# A nanobody against an Enterococcus faecalis thioredoxin family protein

The starting design is a nanobody modelled against a thioredoxin family protein from Enterococcus faecalis, with its CDR1 lying along a target loop and its CDR2 against a helical patch. All structures and binding effects here are computed estimates that would need testing by experiment.

Target sequence: MNTFTETNLDTALANTEQPKIIYFSKEGCPDCDKMNQFLTENETMLTYPVQKIELTKEKNQTKLIQLLSQHNIKTVPSFLLIKNQKRQKVELKKTKNSIQFLRLNQD

Starting nanobody: QVQLVESGGGLVQAGGSLRLSCAASGSSGLLLDMGWYRQAPGKQRELVAAINLFDKPTYADSVKGRFTLSRDNAKNTVYLQMNSLKPEDTAVYYCNVDRDGNYWGQGTQVTVSS

Predicted starting complex, target first:
């Protein structure tokens, strides 16, 4: 079962044997509030586990800033797919029966 | 790209209060470092208070305990509450946003009479 959970950055990056989504969120951002509710309500439709990093709670700010910069993440909500030892910025798309995460410039 | 709208300056007697605001244009999800600088006549522009993308404020020593910086992330707006104002606080106050370069407001005059 793919779950939607909140964690810290070091934990999210430590266990990458299986593919997962890192989701960057900031409290007080309306689009993040909507996304949090959406993911909670549609947890059973997730195609990967989703681990939320709440920017205002993250203790390792230096590492978080470096990760955001490496992937040119300037807005929230944003998603990073970790798969096959690679990290790639992705977008969420809902279909009838699933929540998919699509690579940018996929076509 | 980023436009800044400042307000709240003016003339006030020593011991009084003012509240500055600065709204940055753009989506509510932009990750911005925002802050206030000030420049008195004949002096260099100096940091007053800043809030980083993690919502952690910092203050210049000269304003700690008197000024409070807060942010409304839904509006991309920062507020500087200035209490116990002194004549030494007289300056033009500039809003600053650091995103792919520095963006500055046009400045707002704060004048504190003795």
């Amino acid at each position: 079962m793919n779950t939607f959970t909140e964690t810290n950055l070091d934990t999210a990056l430590a266990n990458t044997e299986q593919p997962k989504i890192i989701y960057f969120s900031k409290e007080g951002c309306p689009d993040c509030d909507k996304m949090n509710q959406f993911l909670t309500e549609n947890e059973t439709m997730l195609t990967y586990p989703v681990q939320k990093i709440e920017l205002t709670k993250e203790k390792n700010q230096t590492k978080l800033i470096q990760l955001l910069s490496q992937h040119n993440i300037k807005t929230v909500p944003s998603f990073l797919l970790i798969k096959n030892q690679k990290r790639q910025k992705v977008e969420l798309k809902k279909t009838k029966n699933s929540i998919q995460f699509l690579r940018l410039n996929q076509d | 790209q980023v436009q800044l709208v400042e307000s709240g300056g003016g003339l006030v007697q020593a011991g009084g209060s003012l509240r500055l605001s600065c709204a940055a244009s753009g989506s509510s999800g932009l990750l911005l470092d925002m802050g206030w600088y000030r420049q008195a006549p004949g002096k260099q522009r100096e940091l007053v208070a800043a809030i980083n993308l993690f919502d952690k404020p910092t203050y210049a020593d000269s304003v700690k305990g008197r000024f409070t910086l807060s942010r409304d992330n839904a509006k991309n707006t920062v507020y500087l509450q200035m209490n116990s104002l002194k004549p030494e606080d007289t300056a033009v106050y500039y809003c600053n946003v650091d995103r792919d370069g520095n963006y500055w407001g046009q400045g707002t005059q704060v004048t504190v009479s003795s």

Numbering is sequential along each chain, not by an antibody scheme. In CDR1, the backbones of Gly29 and Leu31 hydrogen-bond to target Val76 and Lys74, respectively. In CDR2, Phe54 rests on target Leu55, Gln61, Leu64 and Ile65, while Asp55 forms a salt bridge with target Lys26. Asp100 in CDR3 pairs with target Lys74. Each trial edits the best design so far, called the parent.

## CDR1 and the target loop

Trial 1 combines p.Leu30Ile in CDR1 with p.Lys56Arg in CDR2. Leu30 only grazes target Lys74 and Thr75, and Lys56 grazes target Gln61. Predicted binding is stronger, and the variant becomes the parent. The pose shifts: Ile30 packs against target Cys29 and Val76 and takes over Gly29's backbone bond, while Leu32 replaces Leu31 against target Leu55 and Lys74. Arg56 makes little contact, so the new loop register is the likelier cause, though neither edit is isolated.

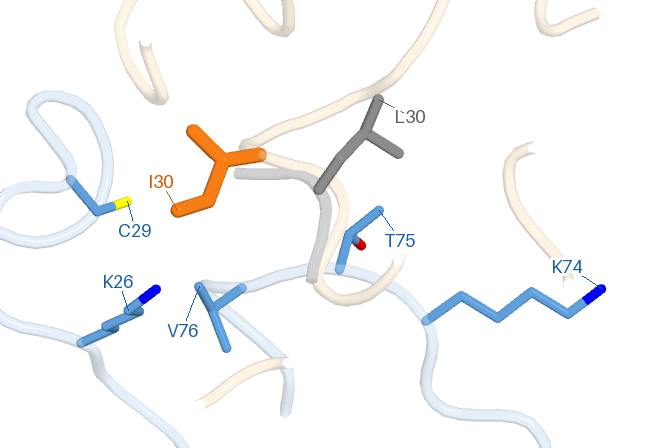
The p.Leu30Ile edit near target Cys29 and Val76, with the old side chain gray, the new one orange and target residues blue. The close-ups each come from a single predicted structure, whose polar contacts are dashed; only those that persist from model to model count as bonds in the text.

Trial 2 introduces p.Leu31Gln and p.Leu32Trp. Leu31 touches target Thr75, and Leu32 contacts target Leu55 and Lys74 through Val76. The variant scores below the parent. Gln31 reaches target Cys29 and Val76, but Trp32 keeps only target Thr75 and loses the backbone bond to Lys74. The indole may be too bulky for leucine's place.

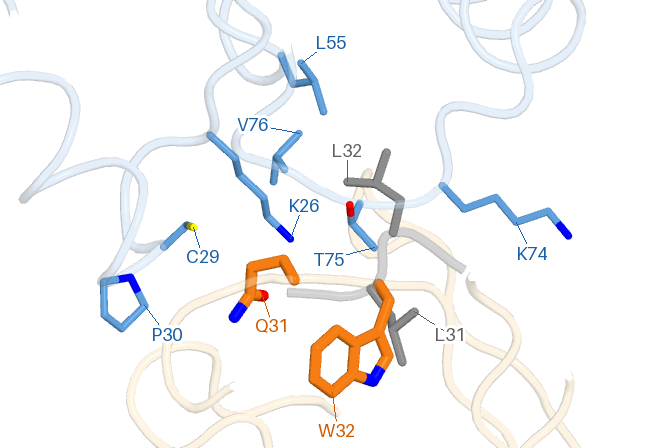
The p.Leu31Gln and p.Leu32Trp edits near target Leu55, Lys74, Thr75 and Val76.

Trial 3 pairs p.Ile30Leu with p.Leu53Pro. Ile30 sits on target Cys29 and Val76, and CDR2's Leu53 on target Leu64 and Ile65. Predicted binding is weaker. CDR1 slips back to its starting register, and Pro53 loses the helix contacts. Since Arg56 is still present, the reversal suggests that position 30 sets the register.

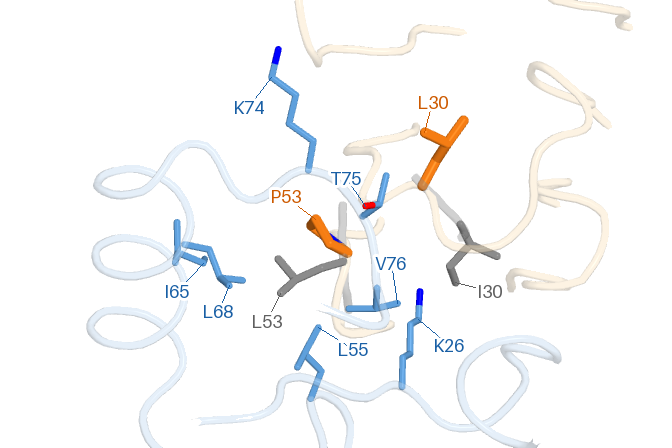
The p.Ile30Leu and p.Leu53Pro edits near target Lys26, Ile65, Lys74 and Thr75.

## CDR2 and the helical patch

Trial 4 makes the single edit p.Phe54Ile, replacing a ring that lies on target Gln61, Leu64 and Ile65. It is predicted to destabilize the complex greatly. Ile54 touches target Leu55 and Gln61 but misses Leu64 and Ile65, and several CDR1 contacts vanish. Hydrophobicity alone seems insufficient without the ring's shape and reach.

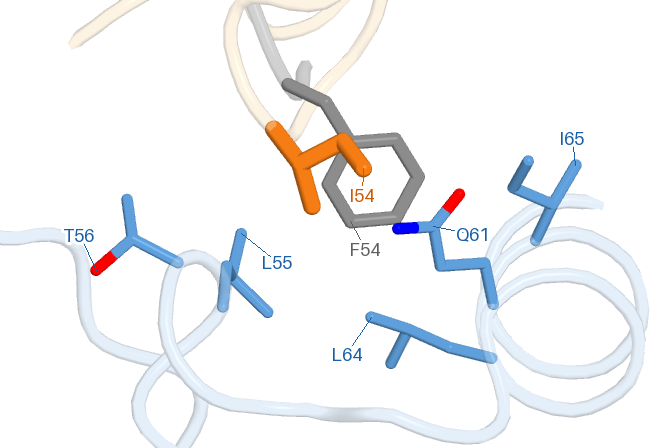
The p.Phe54Ile edit near target Leu55, Gln61, Leu64 and Ile65.

In trial 5, p.Leu53Thr and p.Phe54Trp alter both residues covering target Leu64 and Ile65. The variant scores far below the parent. No reliable pose emerges, so one can only suspect that a smaller, polar residue beside a larger ring fits the patch poorly.

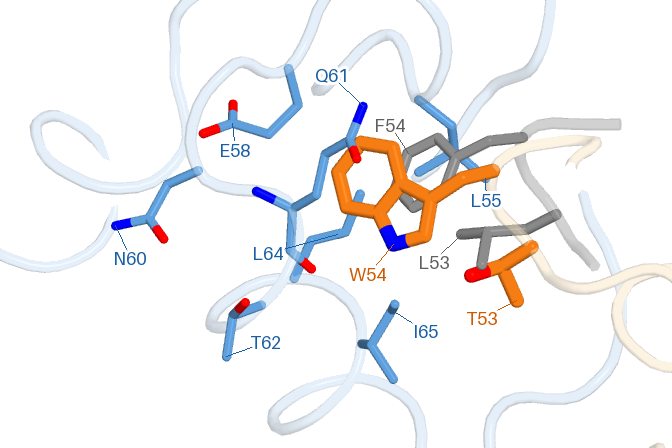
The p.Leu53Thr and p.Phe54Trp edits, laid onto the parent's pose, near target Gln61, Leu64 and Ile65.

Trial 6 brings p.Leu31Thr, where leucine touches target Thr75, and p.Leu53Gln, where leucine meets target Leu64 and Ile65. The pair is predicted to be damaging. Thr31 merely brushes the target loop, and Gln53 keeps a backbone bond to target Lys26 but leaves the helix. Both edits trade nonpolar contact for polarity, which may explain the decline.

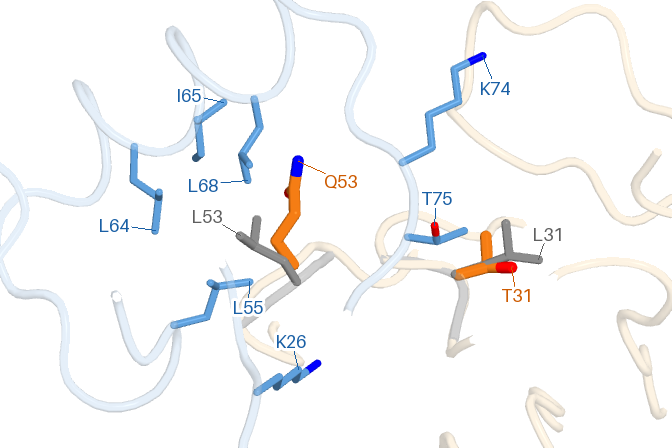
The p.Leu31Thr and p.Leu53Gln edits near target Lys26, Leu64, Ile65 and Thr75.

## CDR1 and the edge of CDR3

Trial 7 tests p.Gly29Phe at a glycine whose backbone hydrogen-bonds to target Asp31. Predicted binding is much weaker. Phe29 only skims the target loop, while Leu32 loses target Leu55 and Leu53 loses target Leu64. The loop may depend on glycine's small size or backbone freedom.

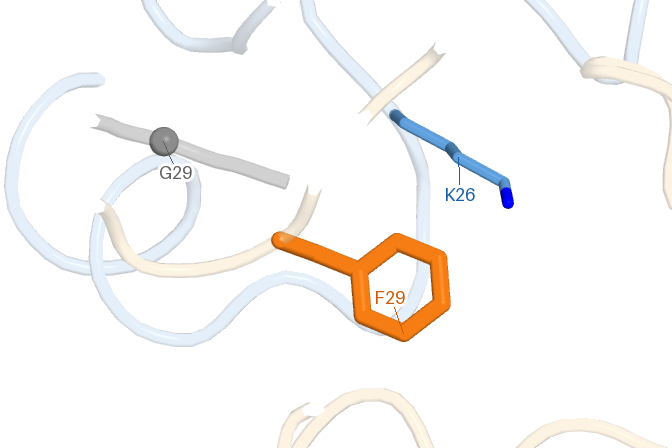
The p.Gly29Phe edit, with the old binder laid onto the new pose, and target Lys26.

Trial 8 joins p.Ile30Phe to p.Asp98Asn in CDR3. Ile30 contacts target Cys29 and Val76, and Asp98 forms a salt bridge with target Lys74. Together the edits are predicted to stabilize the complex, and both carry forward. Phe30 keeps isoleucine's contacts and adds target Lys26, whose long aliphatic stem suits a ring. Asn98 still lies against target Lys74, without the salt bridge. Leu53 gains target Leu55 but loses its bond to Lys26. Broader packing plausibly outweighs the lost polar contacts.

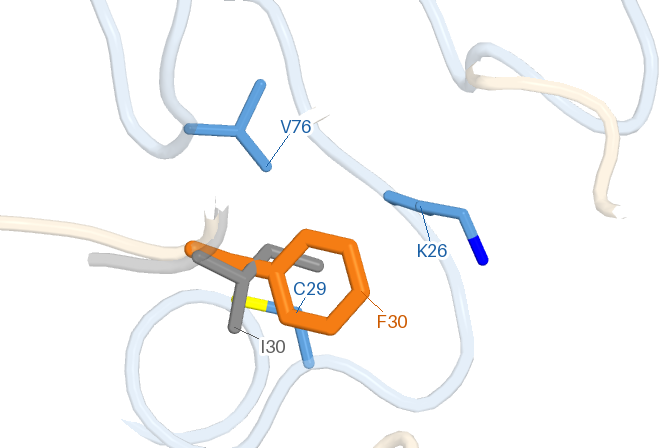
The p.Ile30Phe edit near target Lys26, Cys29 and Val76.

## Around the hydrophobic patch

Trial 9 applies p.Leu53Asn and p.Arg56Met. In this parent, Leu53 covers target Leu55, Leu64 and Ile65, and Arg56 hydrogen-bonds to target Gln61. The edits are predicted to be severely damaging, and the model finds no dependable pose. Asparagine probably suits the nonpolar patch poorly, and methionine cannot replace arginine's hydrogen bond.

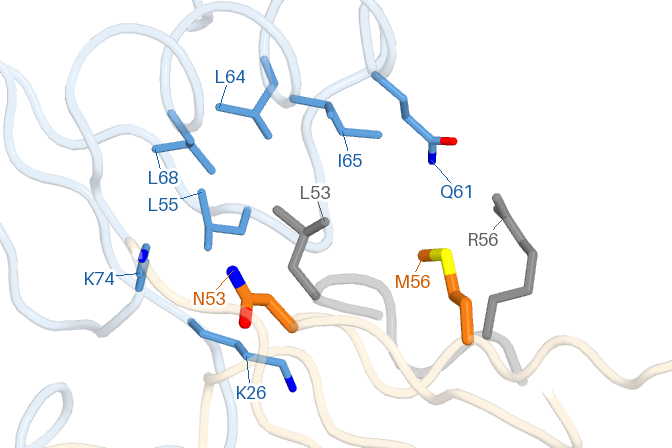
The p.Leu53Asn and p.Arg56Met edits, laid onto the parent's pose, near target Leu55, Gln61, Leu64 and Ile65.

Trial 10 consists of p.Gly29Ser, at a glycine now lightly touching target Thr75 and Val76. It scores below the parent. Ser29 and Arg99 gain target Thr75, but Leu31 loses it, and Leu32 parts from target Leu55. Even a small side chain here appears to disturb its neighbours.

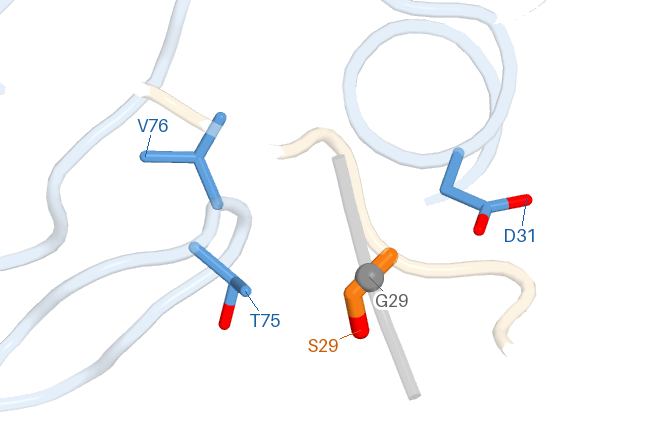
The p.Gly29Ser edit near target Asp31, Thr75 and Val76.

Trial 11 makes p.Leu53Tyr and p.Phe54Trp, at two residues that share target Leu55, Leu64 and Ile65. Predicted binding is far weaker. Both new rings hydrogen-bond to target Gln61, yet neither reaches Leu64 or Ile65. The added polar bonds apparently cannot repay the lost hydrophobic cover.

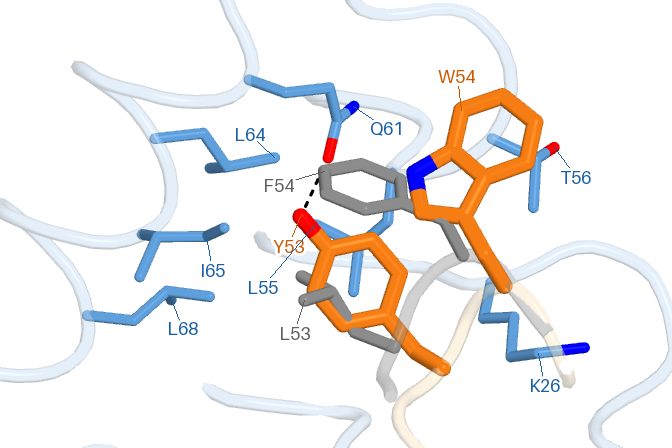
The p.Leu53Tyr and p.Phe54Trp edits near target Leu55, Gln61, Leu64 and Ile65.

Trial 12 couples p.Leu31Thr with p.Asn102Lys. Leu31 rests on target Thr75, while CDR3's Asn102 has no lasting contact. The pair is predicted to destabilize the complex. Thr31 makes only glancing contact, Lys102 stays clear, and Leu53 loses target Leu64. Asp100 regains its salt bridge with target Lys74, but that seems not to offset the reduced packing.

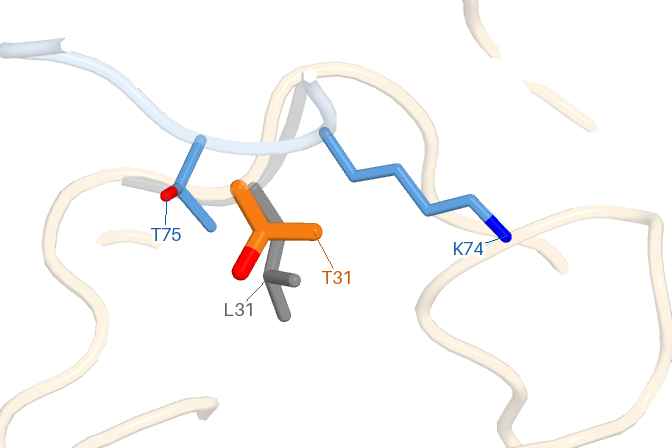
The p.Leu31Thr edit near target Lys74 and Thr75.

Trial 13 introduces p.Leu32Asn and p.Phe54Pro. Leu32 lies along target Lys74 through Val76, and Phe54 spans the helical patch. The variant scores far below the parent, with no trustworthy pose. Removing a large nonpolar side chain from each loop probably leaves too little to seat the nanobody.

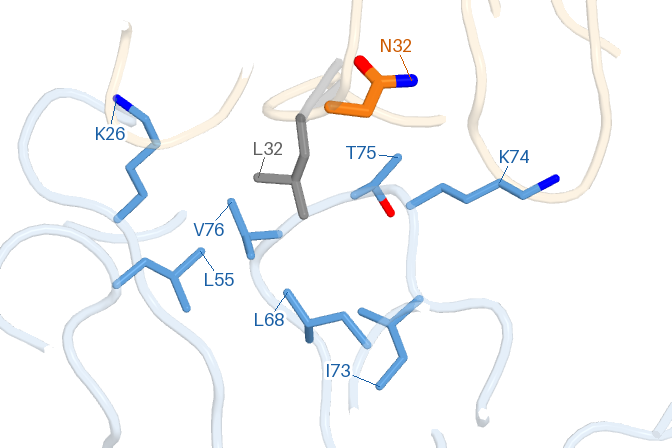
The p.Leu32Asn edit, laid onto the parent's pose, near target Leu55, Lys74, Thr75 and Val76.

In trial 14, p.Phe54Tyr and p.Arg56Gly change the ring on the helical patch and the hydrogen-bond donor to target Gln61. The combination is predicted to be highly damaging. No pose is well defined. An awkwardly placed hydroxyl, the lost bond or a looser CDR2 could each contribute.

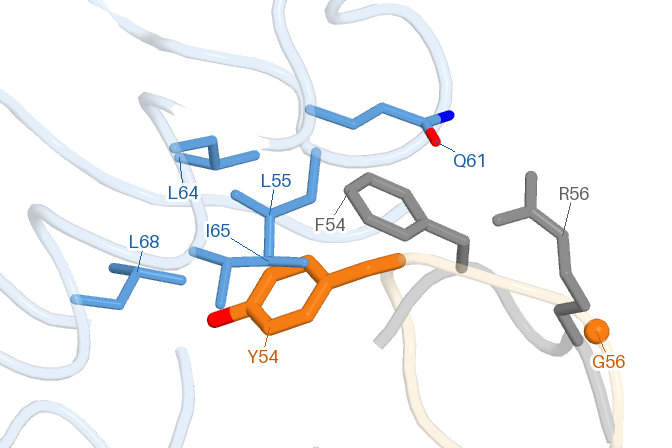
The p.Phe54Tyr and p.Arg56Gly edits, laid onto the parent's pose, near target Gln61, Leu64 and Ile65.

## The CDR1 side chains and outlying positions

Trial 15 combines p.Gly29Ser, beside target Thr75 and Val76, with p.Arg56Leu, at the partner of target Gln61. Predicted binding is much weaker. Ser29 again takes target Thr75 as Leu31 and Leu32 lose contacts, and Leu56 finds no stable partner. The drop exceeds that with serine alone, suggesting that Arg56 contributes.

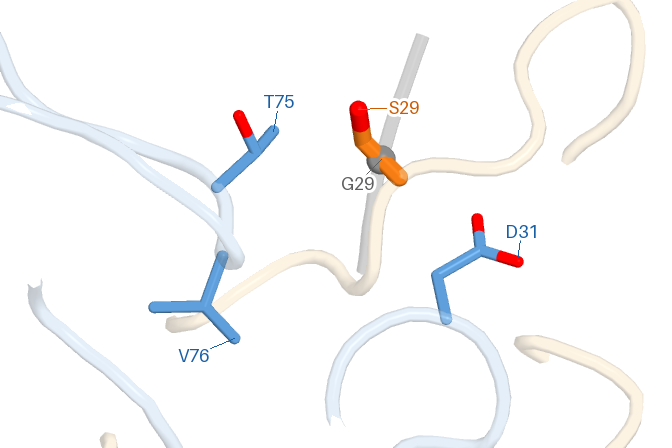
The p.Gly29Ser edit near target Asp31, Thr75 and Val76.

Trial 16 pairs p.Phe30Ile with p.Asn102Asp. Phe30 touches target Lys26, Cys29 and Val76, whereas Asn102 has no consistent partner. The variant scores below the parent. Ile30 gives up target Lys26, although Leu53 recovers its backbone bond there, and Asp102 remains unengaged. This supports a role for the ring, though the added charge may also matter.

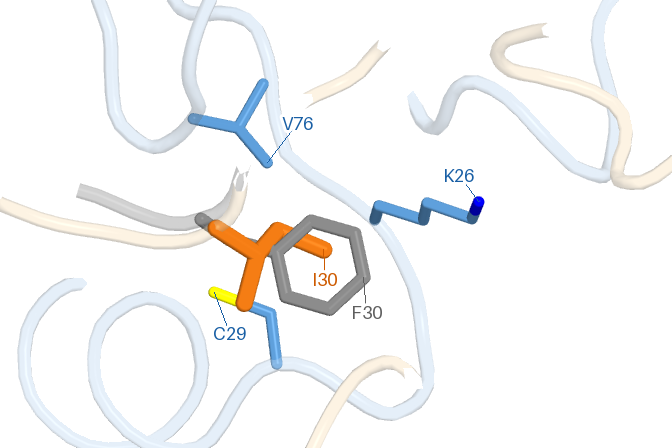
The p.Phe30Ile edit near target Lys26, Cys29 and Val76.

Trial 17 makes p.Leu31Ile alone, where leucine rests on target Thr75. The edit is predicted to be advantageous and is kept. Ile31 only brushes target Lys74 and Thr75, much as threonine does, so contacts do not explain the gain. A side chain both branched and nonpolar may favor the loop's bound shape.

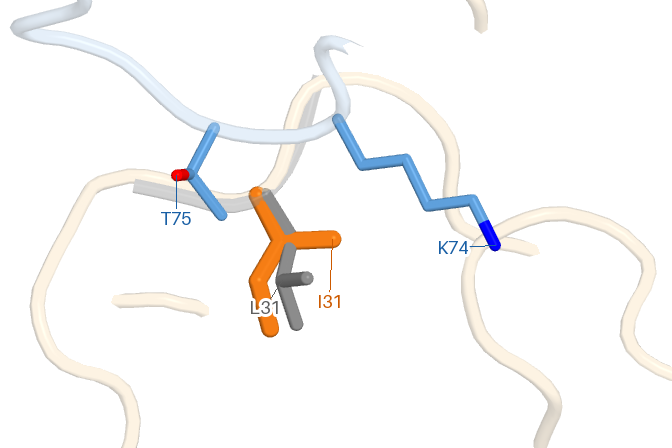
The p.Leu31Ile edit near target Lys74 and Thr75.

## The assembled interface

The best design overall carries p.Leu30Phe, p.Leu31Ile, p.Lys56Arg and p.Asp98Asn. It scores far above the starting design, and its interface is predicted with confidence.

Final nanobody: QVQLVESGGGLVQAGGSLRLSCAASGSSGFILDMGWYRQAPGKQRELVAAINLFDRPTYADSVKGRFTLSRDNAKNTVYLQMNSLKPEDTAVYYCNVNRDGNYWGQGTQVTVSS

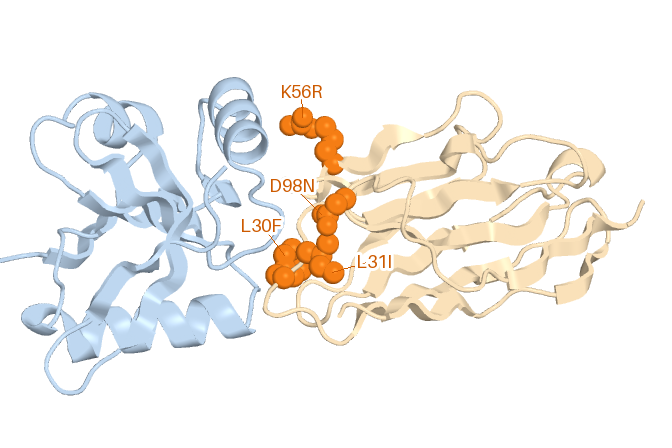
The whole final complex, with the target pale blue, the binder pale orange and side chains that differ from the start as orange spheres.

The predictions favor a binder that covers two nonpolar sites. In CDR1, Phe30 lies on target Lys26, Cys29 and Val76, and Leu32 along target Lys74 through Val76, each also forming a backbone hydrogen bond. They are best accompanied by glycine at 29 and isoleucine at 31. In CDR2, the helical patch around target Leu64 and Ile65 favors an aliphatic Leu53 beside an unsubstituted ring at Phe54. At the rim, Asp55 pairs with target Lys26 and Arg56 with target Gln61, while a neutral Asn98 suffices against target Lys74.

The predictions disfavor side chains at 29 and reshaping Phe54. Although seen only in paired edits, they also disfavor polar residues at 31, 32 or 53, larger rings at 32 or 53, and removing Arg56. New hydrogen bonds or salt bridges are not predicted to make up for lost hydrophobic packing.